The binder covers a largely helical face of a peptidoglycan binding-like domain-containing protein from Archaea. Aliphatic and aromatic side chains fill the middle of this surface, bordered by acidic patches and a pair of arginines. The binder, a 68-residue miniprotein, lays two helices across it. All structures and binding effects described here come from models, and none is an experimental finding.

Target sequence: MLGGLYGFFIGFEEEPFTGEFGDRNLSSGMKGDDVTRLQEILNAAHEEKIGVDGSFGSQTEGAVKAFQEEDGLTVDGIVGKMTSAALQVIEIVETIDDEDTDEDIVQAETAFQKLISDMPFDVEQAIQKIWKRRLGLKIESLTIWWE

Starting binder: QRRSASEEEIEELREQIRLVAKVYKRIVRRLKRKARNAEEKKDIREIKRIFYNILLPMIQKLKRMEAQ

The predicted pose of the binder on its target:
């Protein structure tokens, strides 16, 4: 109701985006609540803060490029599928408490092992190769990961 | 105190996402503390990409379930 009336009186402005973060690609010049969310996620992930105004300007583009470079993504300043996926994961990761009990660790390990048992064999093998190469250990338990 | 079946499914998925994100956070943090060269930093990025491919579908499913 009010959205229709709002558009009538304003008339000539582009309608505000009302979808969720990740529903569209984001790049310089775009505006919306999803850009606001992008800016908040970037600020949670990095020490150098940018303005949170819902407008994808040069500060936001620079922060996206810095994030992409750190994560080994294509450095183009565009929040596409992979950059959006990484940012959505980071948003959740930044809410995770750093203090865990032994029960929390076992529960997380169990959920993860169940999840990867349903993946193609090459995913589990890739994780095991990196773990063995970097830590010199066989992956029989993820408890070492929590150190 | 009682939850509908769909609310139980939402909470279960949310908890699964949280647990996998915990594993991700701990692995990446440990590897970052030890990384000294380009090959080690490449390993960190490879692990991140694996986790993004695992977590994104779960997050997208959660969003669809919560929108209903």
């Amino acid at each position: 109701m009010l959205g229709g009336l709002y558009g009538f009186f304003i008339g000539f402005e582009e309608e505000p985006f009302t979808g969720e973060f990740g529903d569209r690609n984001l790049s310089s010049g775009m505006k919306g609540d999803d850009v606001t969310r992008l800016q908040e996620i970037l600020n949670a992930a990095h020490e150098e803060k940018i303005g949170v105004d819902g407008s994808f300007g040069s500060q936001t583009e620079g922060a996206v490029k810095a994030f992409q470079e750190e994560d080994g993504l294509t450095v183009d300043g565009i929040v596409g599928k992979m950059t959006s996926a990484a940012l959505q994961v980071i948003e959740i990761v930044e809410t995770i408490d750093d203090e865990d009990t032994d029960e929390d660790i076992v529960q997380a390990e169990t959920a993860f092992q169940k999840l990867i048992s349903d993946m193609p064999f090459d995913v589990e093998q890739a994780i095991q190769k990196i773990w063995k190469r970097r830590l010199g250990l066989k992956i029989e338990s993820l408890t070492i990961w929590w150190e | 105190q009682r939850r509908s079946a769909s609310e139980e499914e939402i909470e279960e998925l949310r908890e699964q996402i949280r647990l996998v994100a915990k594993v991700y956070k701990r692995i990446v943090r440990r590897l970052k503390r030890k990384a000294r060269n380009a090959e080690e930093k490449k390993d960190i990025r490879e692990i991140k990409r694996i986790f993004y491919n695992i977590l994104l579908p779960m997050i997208q499913k959660l969003k669809r379930m919560e929108a209903q």

Each design is built on the best one so far, called the baseline, and compared with it. Replaced residues belong to the binder, and the partners they touch belong to the target.

The first design is Val23Ile/Arg26Lys/Ile27Met/Ile59Phe. In the first helix, Val23 touches Ala108, Phe112 and Trp146, Arg26 pairs with Asp98 and Asp100, and Ile27 meets Trp145; in the second, Ile59 covers Gln88, Val89 and Ile92. Following these replacements, the complex is predicted to be about equally stable. Met27 adds Trp131 and Phe59 adds Ala85, but Ile23 loses Trp146 and Lys26 keeps only Asp100, so gains and losses may cancel. The starting binder remains the baseline.

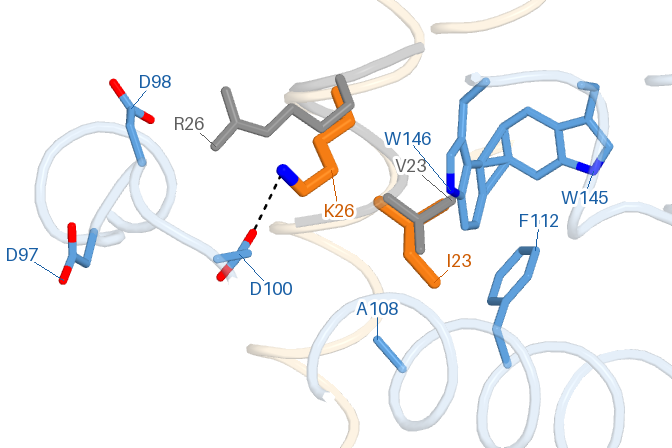
Val23Ile and Arg26Lys near target Asp100 and Phe112, with old side chains gray, new ones orange and target residues blue. These views use one predicted model apiece and draw its polar contacts as dashes; a bond that most other predictions lack is treated as absent in the text.

Tyr24Arg/Lys34Arg alters a ring lying on Val89 and Val93 and a lysine touching Leu135. In the model, this seems to diminish affinity. Arg34 keeps its partner, while Arg24 finds no lasting one, probably because a charged group suits the valines poorly.

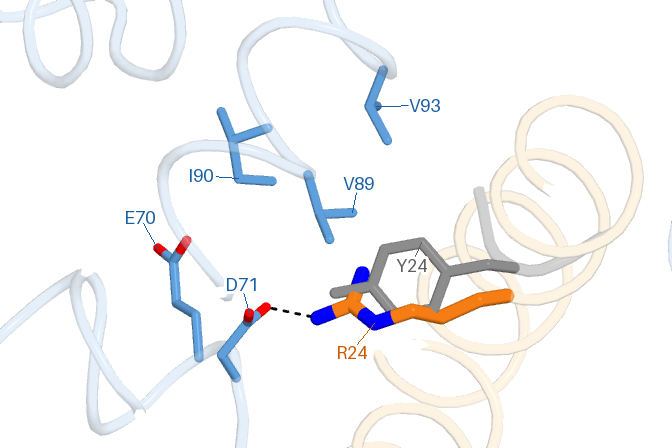
Tyr24Arg beside target Val89, Ile90 and Val93.

In Arg33Pro/Glu39Phe/Asp43Ala, Arg33 has no regular partner, Glu39 grazes Arg133, and Asp43 pairs with Arg133 and touches Ile130. Predicted binding is essentially unaltered, and the baseline stays. Pro33 and Phe39 remain peripheral, and Ala43 rests on Arg134. The salt bridge to Arg133 appears dispensable here.

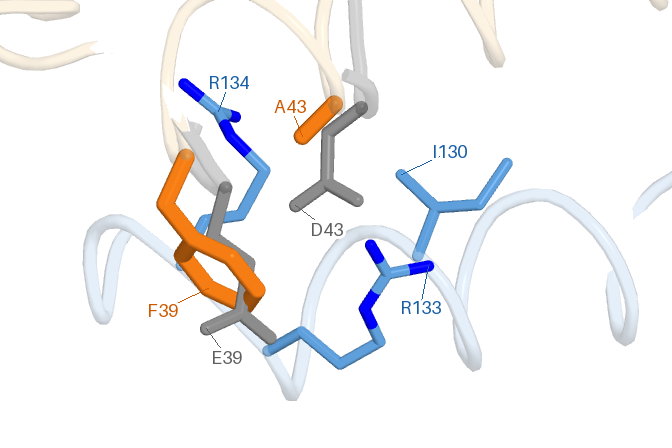
Asp43Ala and Glu39Phe near target Ile130, Arg133 and Arg134.

Val23Tyr/Leu31Pro/Tyr52Asp/Leu55Gly changes the valine against Phe112, leucines on Arg134 and Val89, and Tyr52, which hydrogen-bonds to Asp71 and covers Ala86 and Val89. The modelled complex is far less stable, with no reliable binding arrangement. Proline and glycine may weaken both helices, and Asp52 could repel Asp71, but these effects cannot be separated.

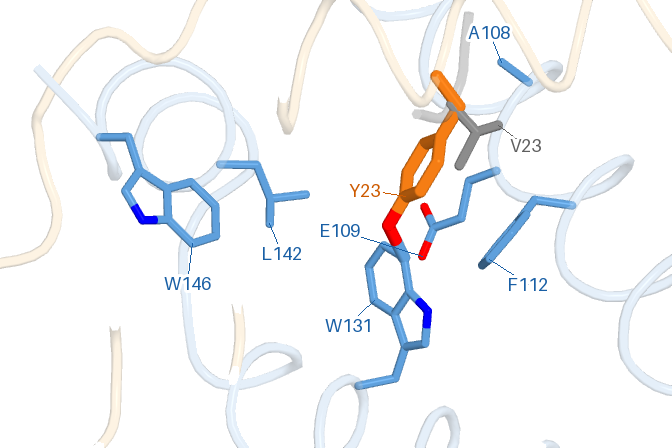
Val23Tyr among target Ala108, Phe112 and Trp146.

Next comes Ala21Ile/Lys22Arg/Arg30Thr/Leu55Ala. Ala21 and Lys22 touch Ile96, Lys22 also pairs with Asp100, Arg30 lies on Trp131, and Leu55 on Val89. The set seems to diminish predicted affinity sharply, and the binder cannot be placed with confidence. Crowding at position 21 and lost packing at 30 and 55 are possible causes.

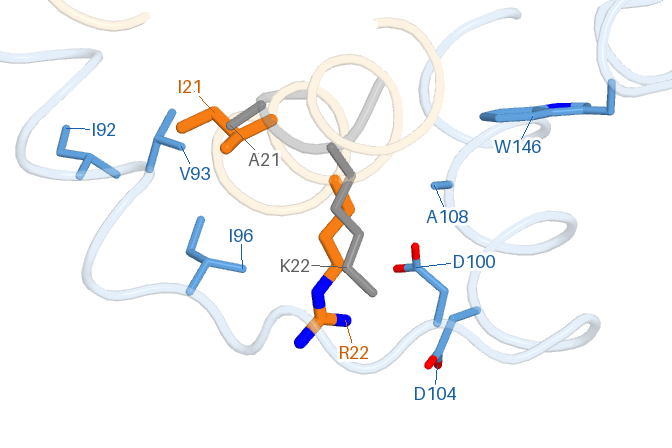
Lys22Arg and Ala21Ile near target Ile92, Ile96 and Asp100.

Tyr24Met/Lys25Leu/Arg30Ile/Glu40Ser replaces the ring on Val89 and Val93, a lysine that binds Asp98 and the backbone of Val93 and Ile96, the arginine on Trp131, and a glutamate paired with Arg134. Computed binding is reduced. Ile30 reaches Trp131, Trp145 and Trp146, but Met24 and Leu25 disengage and Ser40 only brushes Arg134. The added nonpolar contact apparently cannot repay these losses.

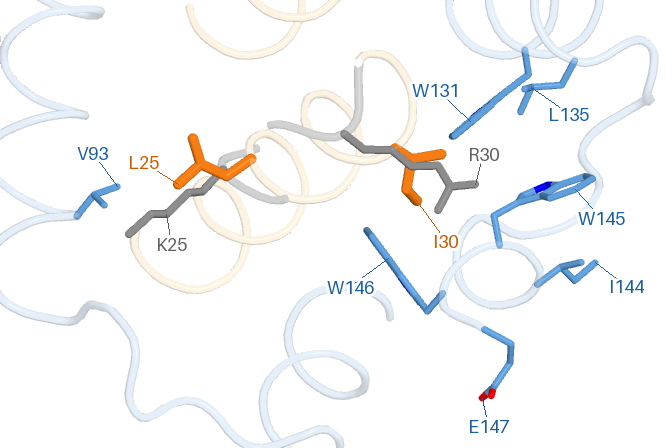
Arg30Ile and Lys25Leu with target Val93, Trp131, Trp145 and Trp146.

Glu40Asp/Arg45His concerns the salt bridge to Arg134 and an arginine lying over Asp71 and Gly72. Following this pair, the complex is predicted to be more stable, and the design becomes the baseline. Asp40 retains the bridge, His45 adds a hydrogen bond to the Glu70 backbone, and binder Arg18 now pairs with target Asp104. The shorter side chains may seat the second helix better, though neither is tested alone.

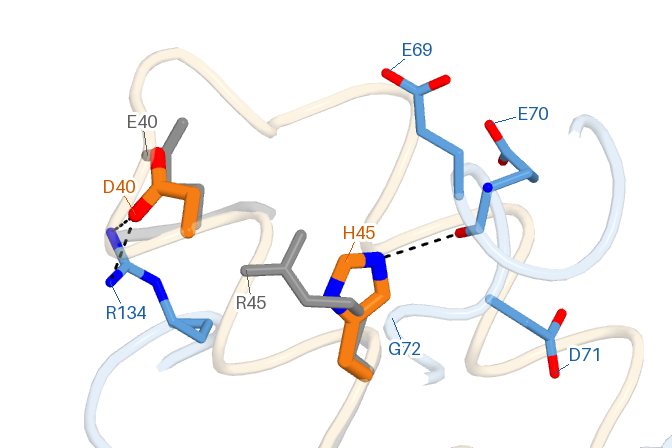
Arg45His and Glu40Asp with target Glu70, Asp71, Gly72 and Arg134.

In Ile17Val/Lys25Leu/Ile27Leu/Asn53Gln, Ile17 grazes Ile92, Lys25 binds Asp98 and the Ile96 backbone, Ile27 touches Trp131 and Trp145, and Asn53 meets Tyr6. The combination seems to diminish modelled affinity greatly. Val17 settles on Ile92, but Leu25 keeps only Val93, Leu27 only Trp131, and Gln53 no steady partner. A second setback involving Lys25Leu suggests that the acidic loop needs the lysine's amino group.

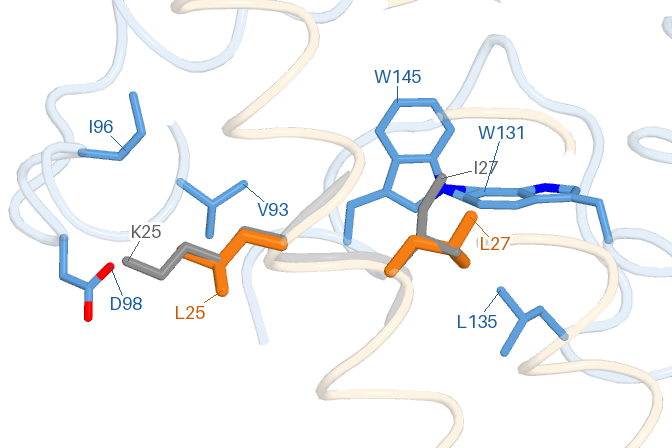
Lys25Leu and Ile27Leu near target Ile96, Asp98, Trp131 and Trp145.

Val20Ile/Val23Ile/His45Lys enlarges valines on Leu115 and on Ala108, Phe112 and Leu142, and replaces the histidine bonded to the Glu70 backbone. Predicted binding is greatly reduced. Both isoleucines keep their partners, while Lys45 touches Glu70 without the hydrogen bond. These modest changes do not explain so large a drop.

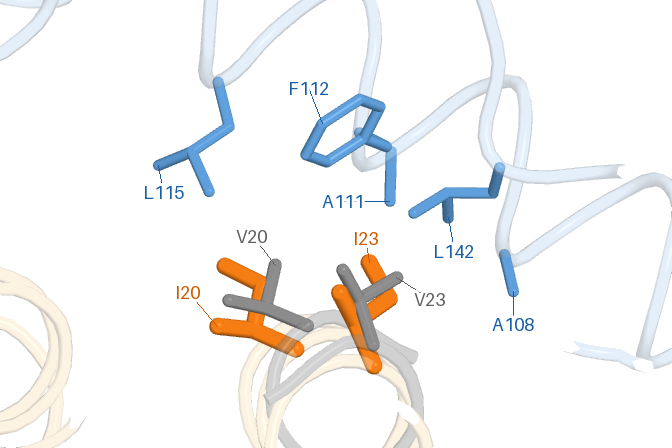
Val23Ile and Val20Ile against target Ala108, Phe112 and Leu115.

In Gln16Met/Lys32Gln/Arg49Phe/Phe51Leu, Gln16 is unengaged, Lys32 pairs with Glu70, Arg49 binds the side chain and backbone of Asp71, and Phe51 meets Phe112. The computed complex is much less stable. Met16 reaches Ala111, Phe49 lies on Met82 and Leu51 keeps Phe112, but both salt bridges disappear. Withdrawing positive charge from this acidic patch is a likely cost, as is losing the ring at 51.

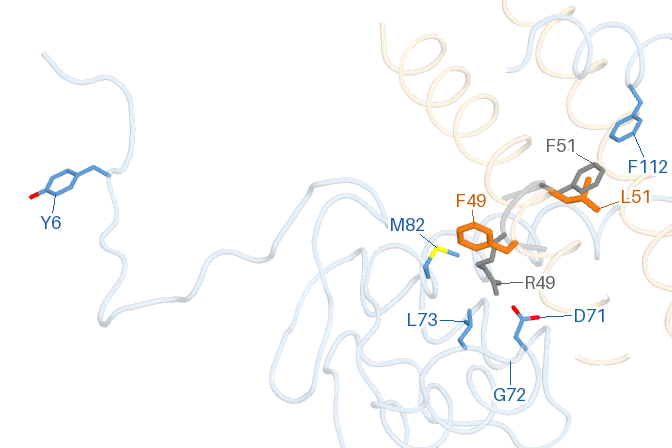
Arg49Phe and Phe51Leu near target Asp71, Met82 and Phe112.

Asp40Asn/Lys48Phe/Ile50Val alters the partners of Arg134, Asp71 and Ile127, respectively. It seems to diminish predicted affinity severely, leaving no dependable model of the complex. Removing salt bridges on both flanks while shortening a nonpolar side chain may leave too little to hold the second helix.

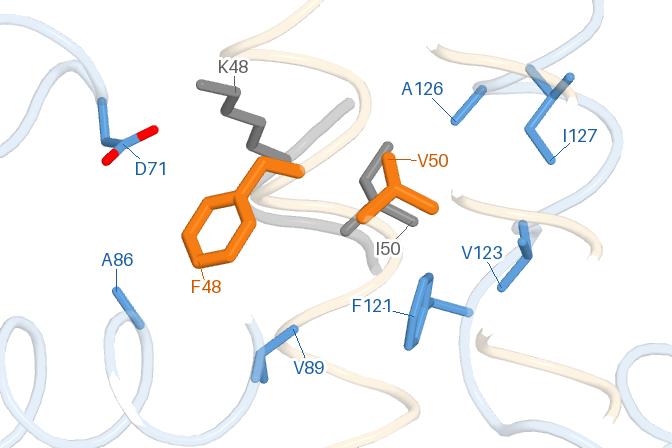
Ile50Val and Lys48Phe near target Asp71, Ala126 and Ile127.

Ile27Leu/Lys63Met changes the isoleucine on Trp131 and Trp145 and a lysine that has no steady partner in this baseline. Modelled binding is reduced. Met63 only skims Glu20 and Gln88, and Leu27 again loses Trp145, hinting that leucine branches in the wrong place for this site.

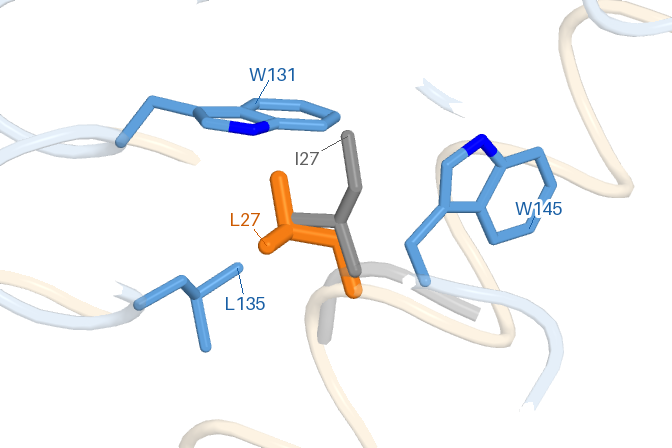
Ile27Leu beside target Trp131, Leu135 and Trp145.

In Lys22Leu/Val23Ile/His45Lys, Lys22 binds Asp100 and the Asp97 backbone, Val23 contacts Ala108, Phe112 and Leu142, and His45 bonds to the Glu70 backbone. The predicted complex is far less stable. Lys45 bonds to the Glu69 backbone instead, Ile23 loses Leu142, and Leu22 lies against Ile96 and Asp100. Binder Arg26 also loses its bridge to Asp100, so leaving that carboxylate unpaired may be the main penalty.

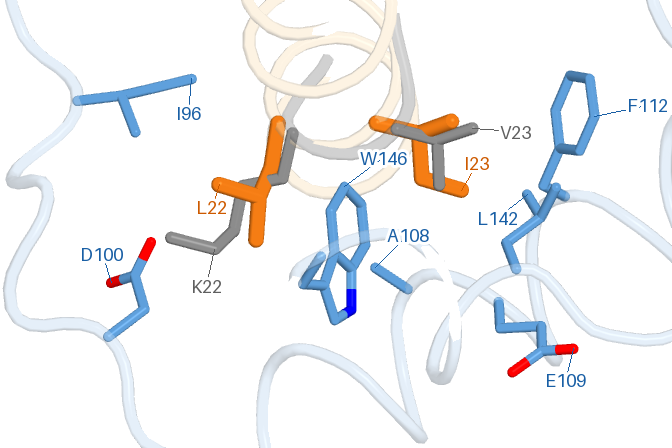
Lys22Leu and Val23Ile near target Ile96, Asp100 and Phe112.

Val23Ile/Ile27Met revisits the contacts with Ala108, Phe112 and Leu142 and with Trp131 and Trp145. It seems to leave computed affinity intact, and the baseline stays. Ile23 trades Ala108 for Trp145, while Met27 keeps both tryptophans and adds Ile127. Flexible methionine appears to fit where leucine does not, and Val23Ile alone is unlikely to account for the earlier drops.

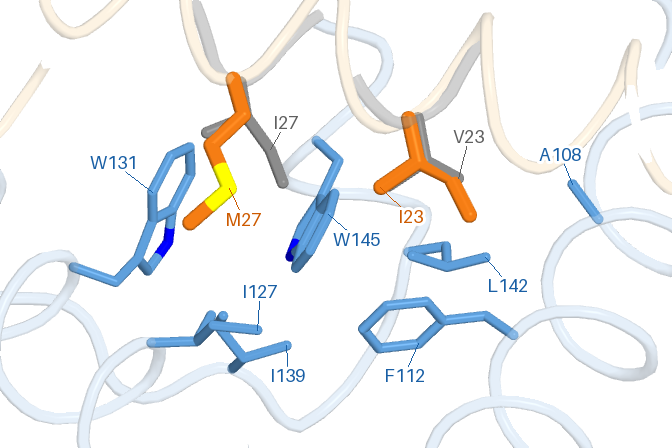
Val23Ile and Ile27Met among target Phe112, Ile127, Trp131 and Trp145.

Gln16Leu/Val20Ile/Glu46Leu replaces an unengaged glutamine, the valine on Leu115 and a glutamate lying on Ile130. Predicted binding is enhanced, making this the baseline. Leu16 grazes Ala111, Ile20 has no persistent contact, and Leu46 meets Phe9. Exchanging a carboxylate for leucine in nonpolar surroundings plausibly helps, although the three replacements share the credit.

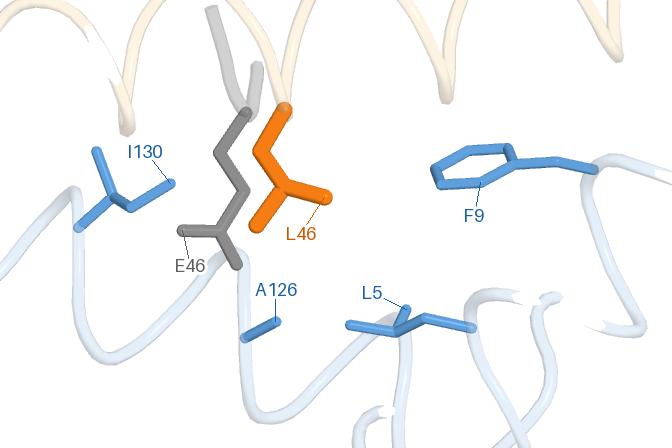
Glu46Leu near target Leu5, Phe9 and Ile130.

In Arg26Glu/Tyr52His/Lys63Met, Arg26 pairs with Asp100 and lies on Trp145 and Trp146, Tyr52 bonds to Asp71 while covering Ala86, Val89 and Ile90, and Lys63 sits near the like-charged target Arg37. The modelled complex is much less stable. Glu26 and Met63 make only glancing contacts, and His52 loses Asp71 and Ile90. Histidine is probably too short to span the site, and glutamate brings negative charge toward an acidic loop.

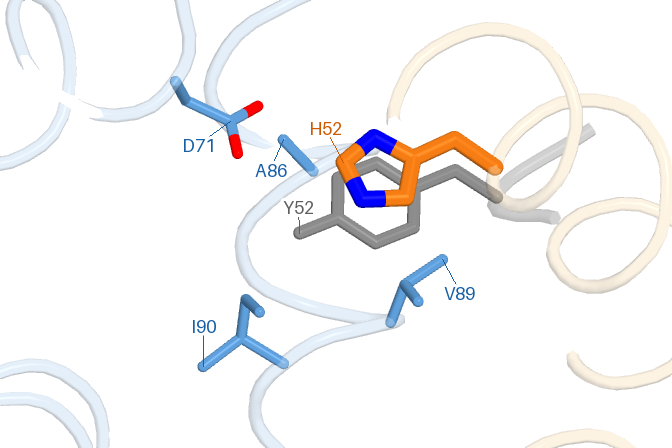
Tyr52His with target Asp71, Ala86, Val89 and Ile90.

Leu19Asp/His45Lys/Leu55His/Ile59Phe changes a leucine on Gln107 and Ala108, the histidine at Glu70, a leucine on Val89, and an isoleucine on Val89 and Ile92. This seems to enhance predicted affinity, and the design becomes the baseline. Asp19 hydrogen-bonds to Gln107, Lys45 bonds to the Glu69 backbone, His55 keeps Val89, and Phe59 extends to Ala85 and Gln88. New polar bonding and broader ring coverage may both contribute. His45Lys also occurs in two much weaker designs, so its effect may depend on the accompanying replacements.

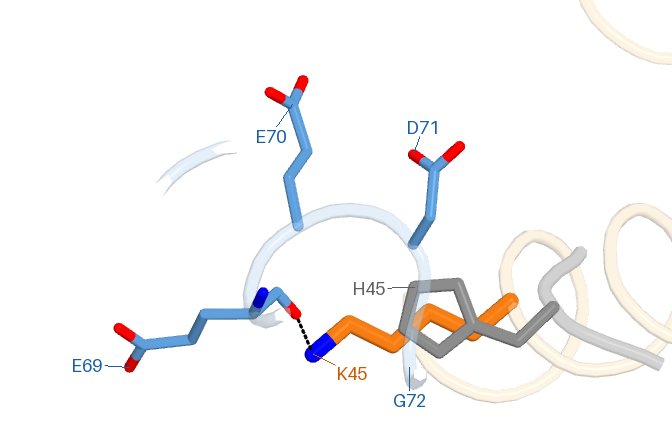
His45Lys beside target Glu69, Glu70, Asp71 and Gly72.

Leu31Arg/Asp43Asn alters a leucine on Arg134 and an aspartate now paired with both Arg133 and Arg134. Computed binding is greatly reduced, and no convincing arrangement emerges. Since alanine was tolerated at 43 earlier, repulsion between binder Arg31 and the target's arginines is the likelier cause, perhaps worsened by losing the acid.

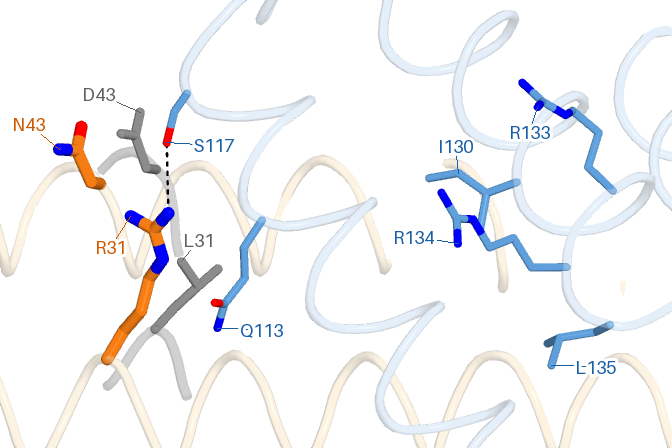
Leu31Arg and Asp43Asn near target Ile130, Arg133 and Arg134.

Ala21Ile/Ile27Tyr enlarges an alanine against Ile92 and an isoleucine against Trp131 and Trp146. The complex is predicted to be far less stable, and the binder's position becomes uncertain. Either residue could overfill its space; both designs containing Ala21Ile lose a defined arrangement.

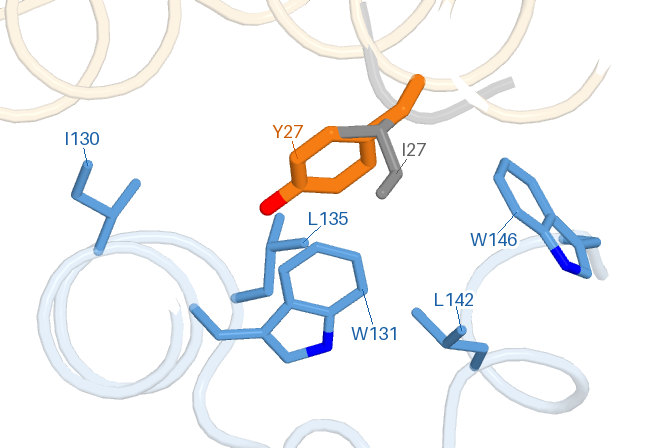
Ile27Tyr laid onto the earlier design's pose, near target Trp131, Leu142 and Trp146.

The best design overall is therefore the baseline carrying Gln16Leu/Leu19Asp/Val20Ile/Glu40Asp/Arg45Lys/Glu46Leu/Leu55His/Ile59Phe. It is predicted to bind far better than the starting binder, through a confidently modelled interface.

Final binder: QRRSASEEEIEELRELIRDIAKVYKRIVRRLKRKARNAEDKKDIKLIKRIFYNIHLPMFQKLKRMEAQ

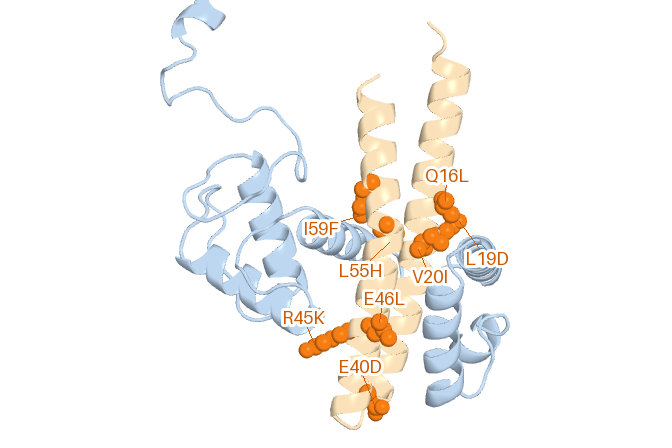
The final complex, target pale blue and binder pale orange, with side chains that differ from the start as orange spheres.

On this target, the predictions favor a closely fitted nonpolar center with complementary charges around it, though every preference is inferred from combined replacements. In the center, they favor binder Tyr24 and Tyr52 over target Val89, with Tyr52 reaching Asp71, and Phe51 with valine or isoleucine at 23 against target Phe112. Position 21 is best kept small, and 27 suits isoleucine or methionine beside the target's tryptophans. Leucine at 46, histidine at 55 and phenylalanine at 59 all accompany gains.

At the edges, the predictions favor positive binder residues at 22, 25 and 26 toward target Asp98 and Asp100, and at 48 and 49 toward Asp71. They also favor a backbone hydrogen-bond donor at 45, aspartate at 19 beside target Gln107, and Asp40 with Leu31 against target Arg134. They disfavor stripping the charges that face the acidic patches, placing like charges together, adding bulk at 21, putting leucine or tyrosine at 27, and introducing proline or very small residues where the helices pack against the target.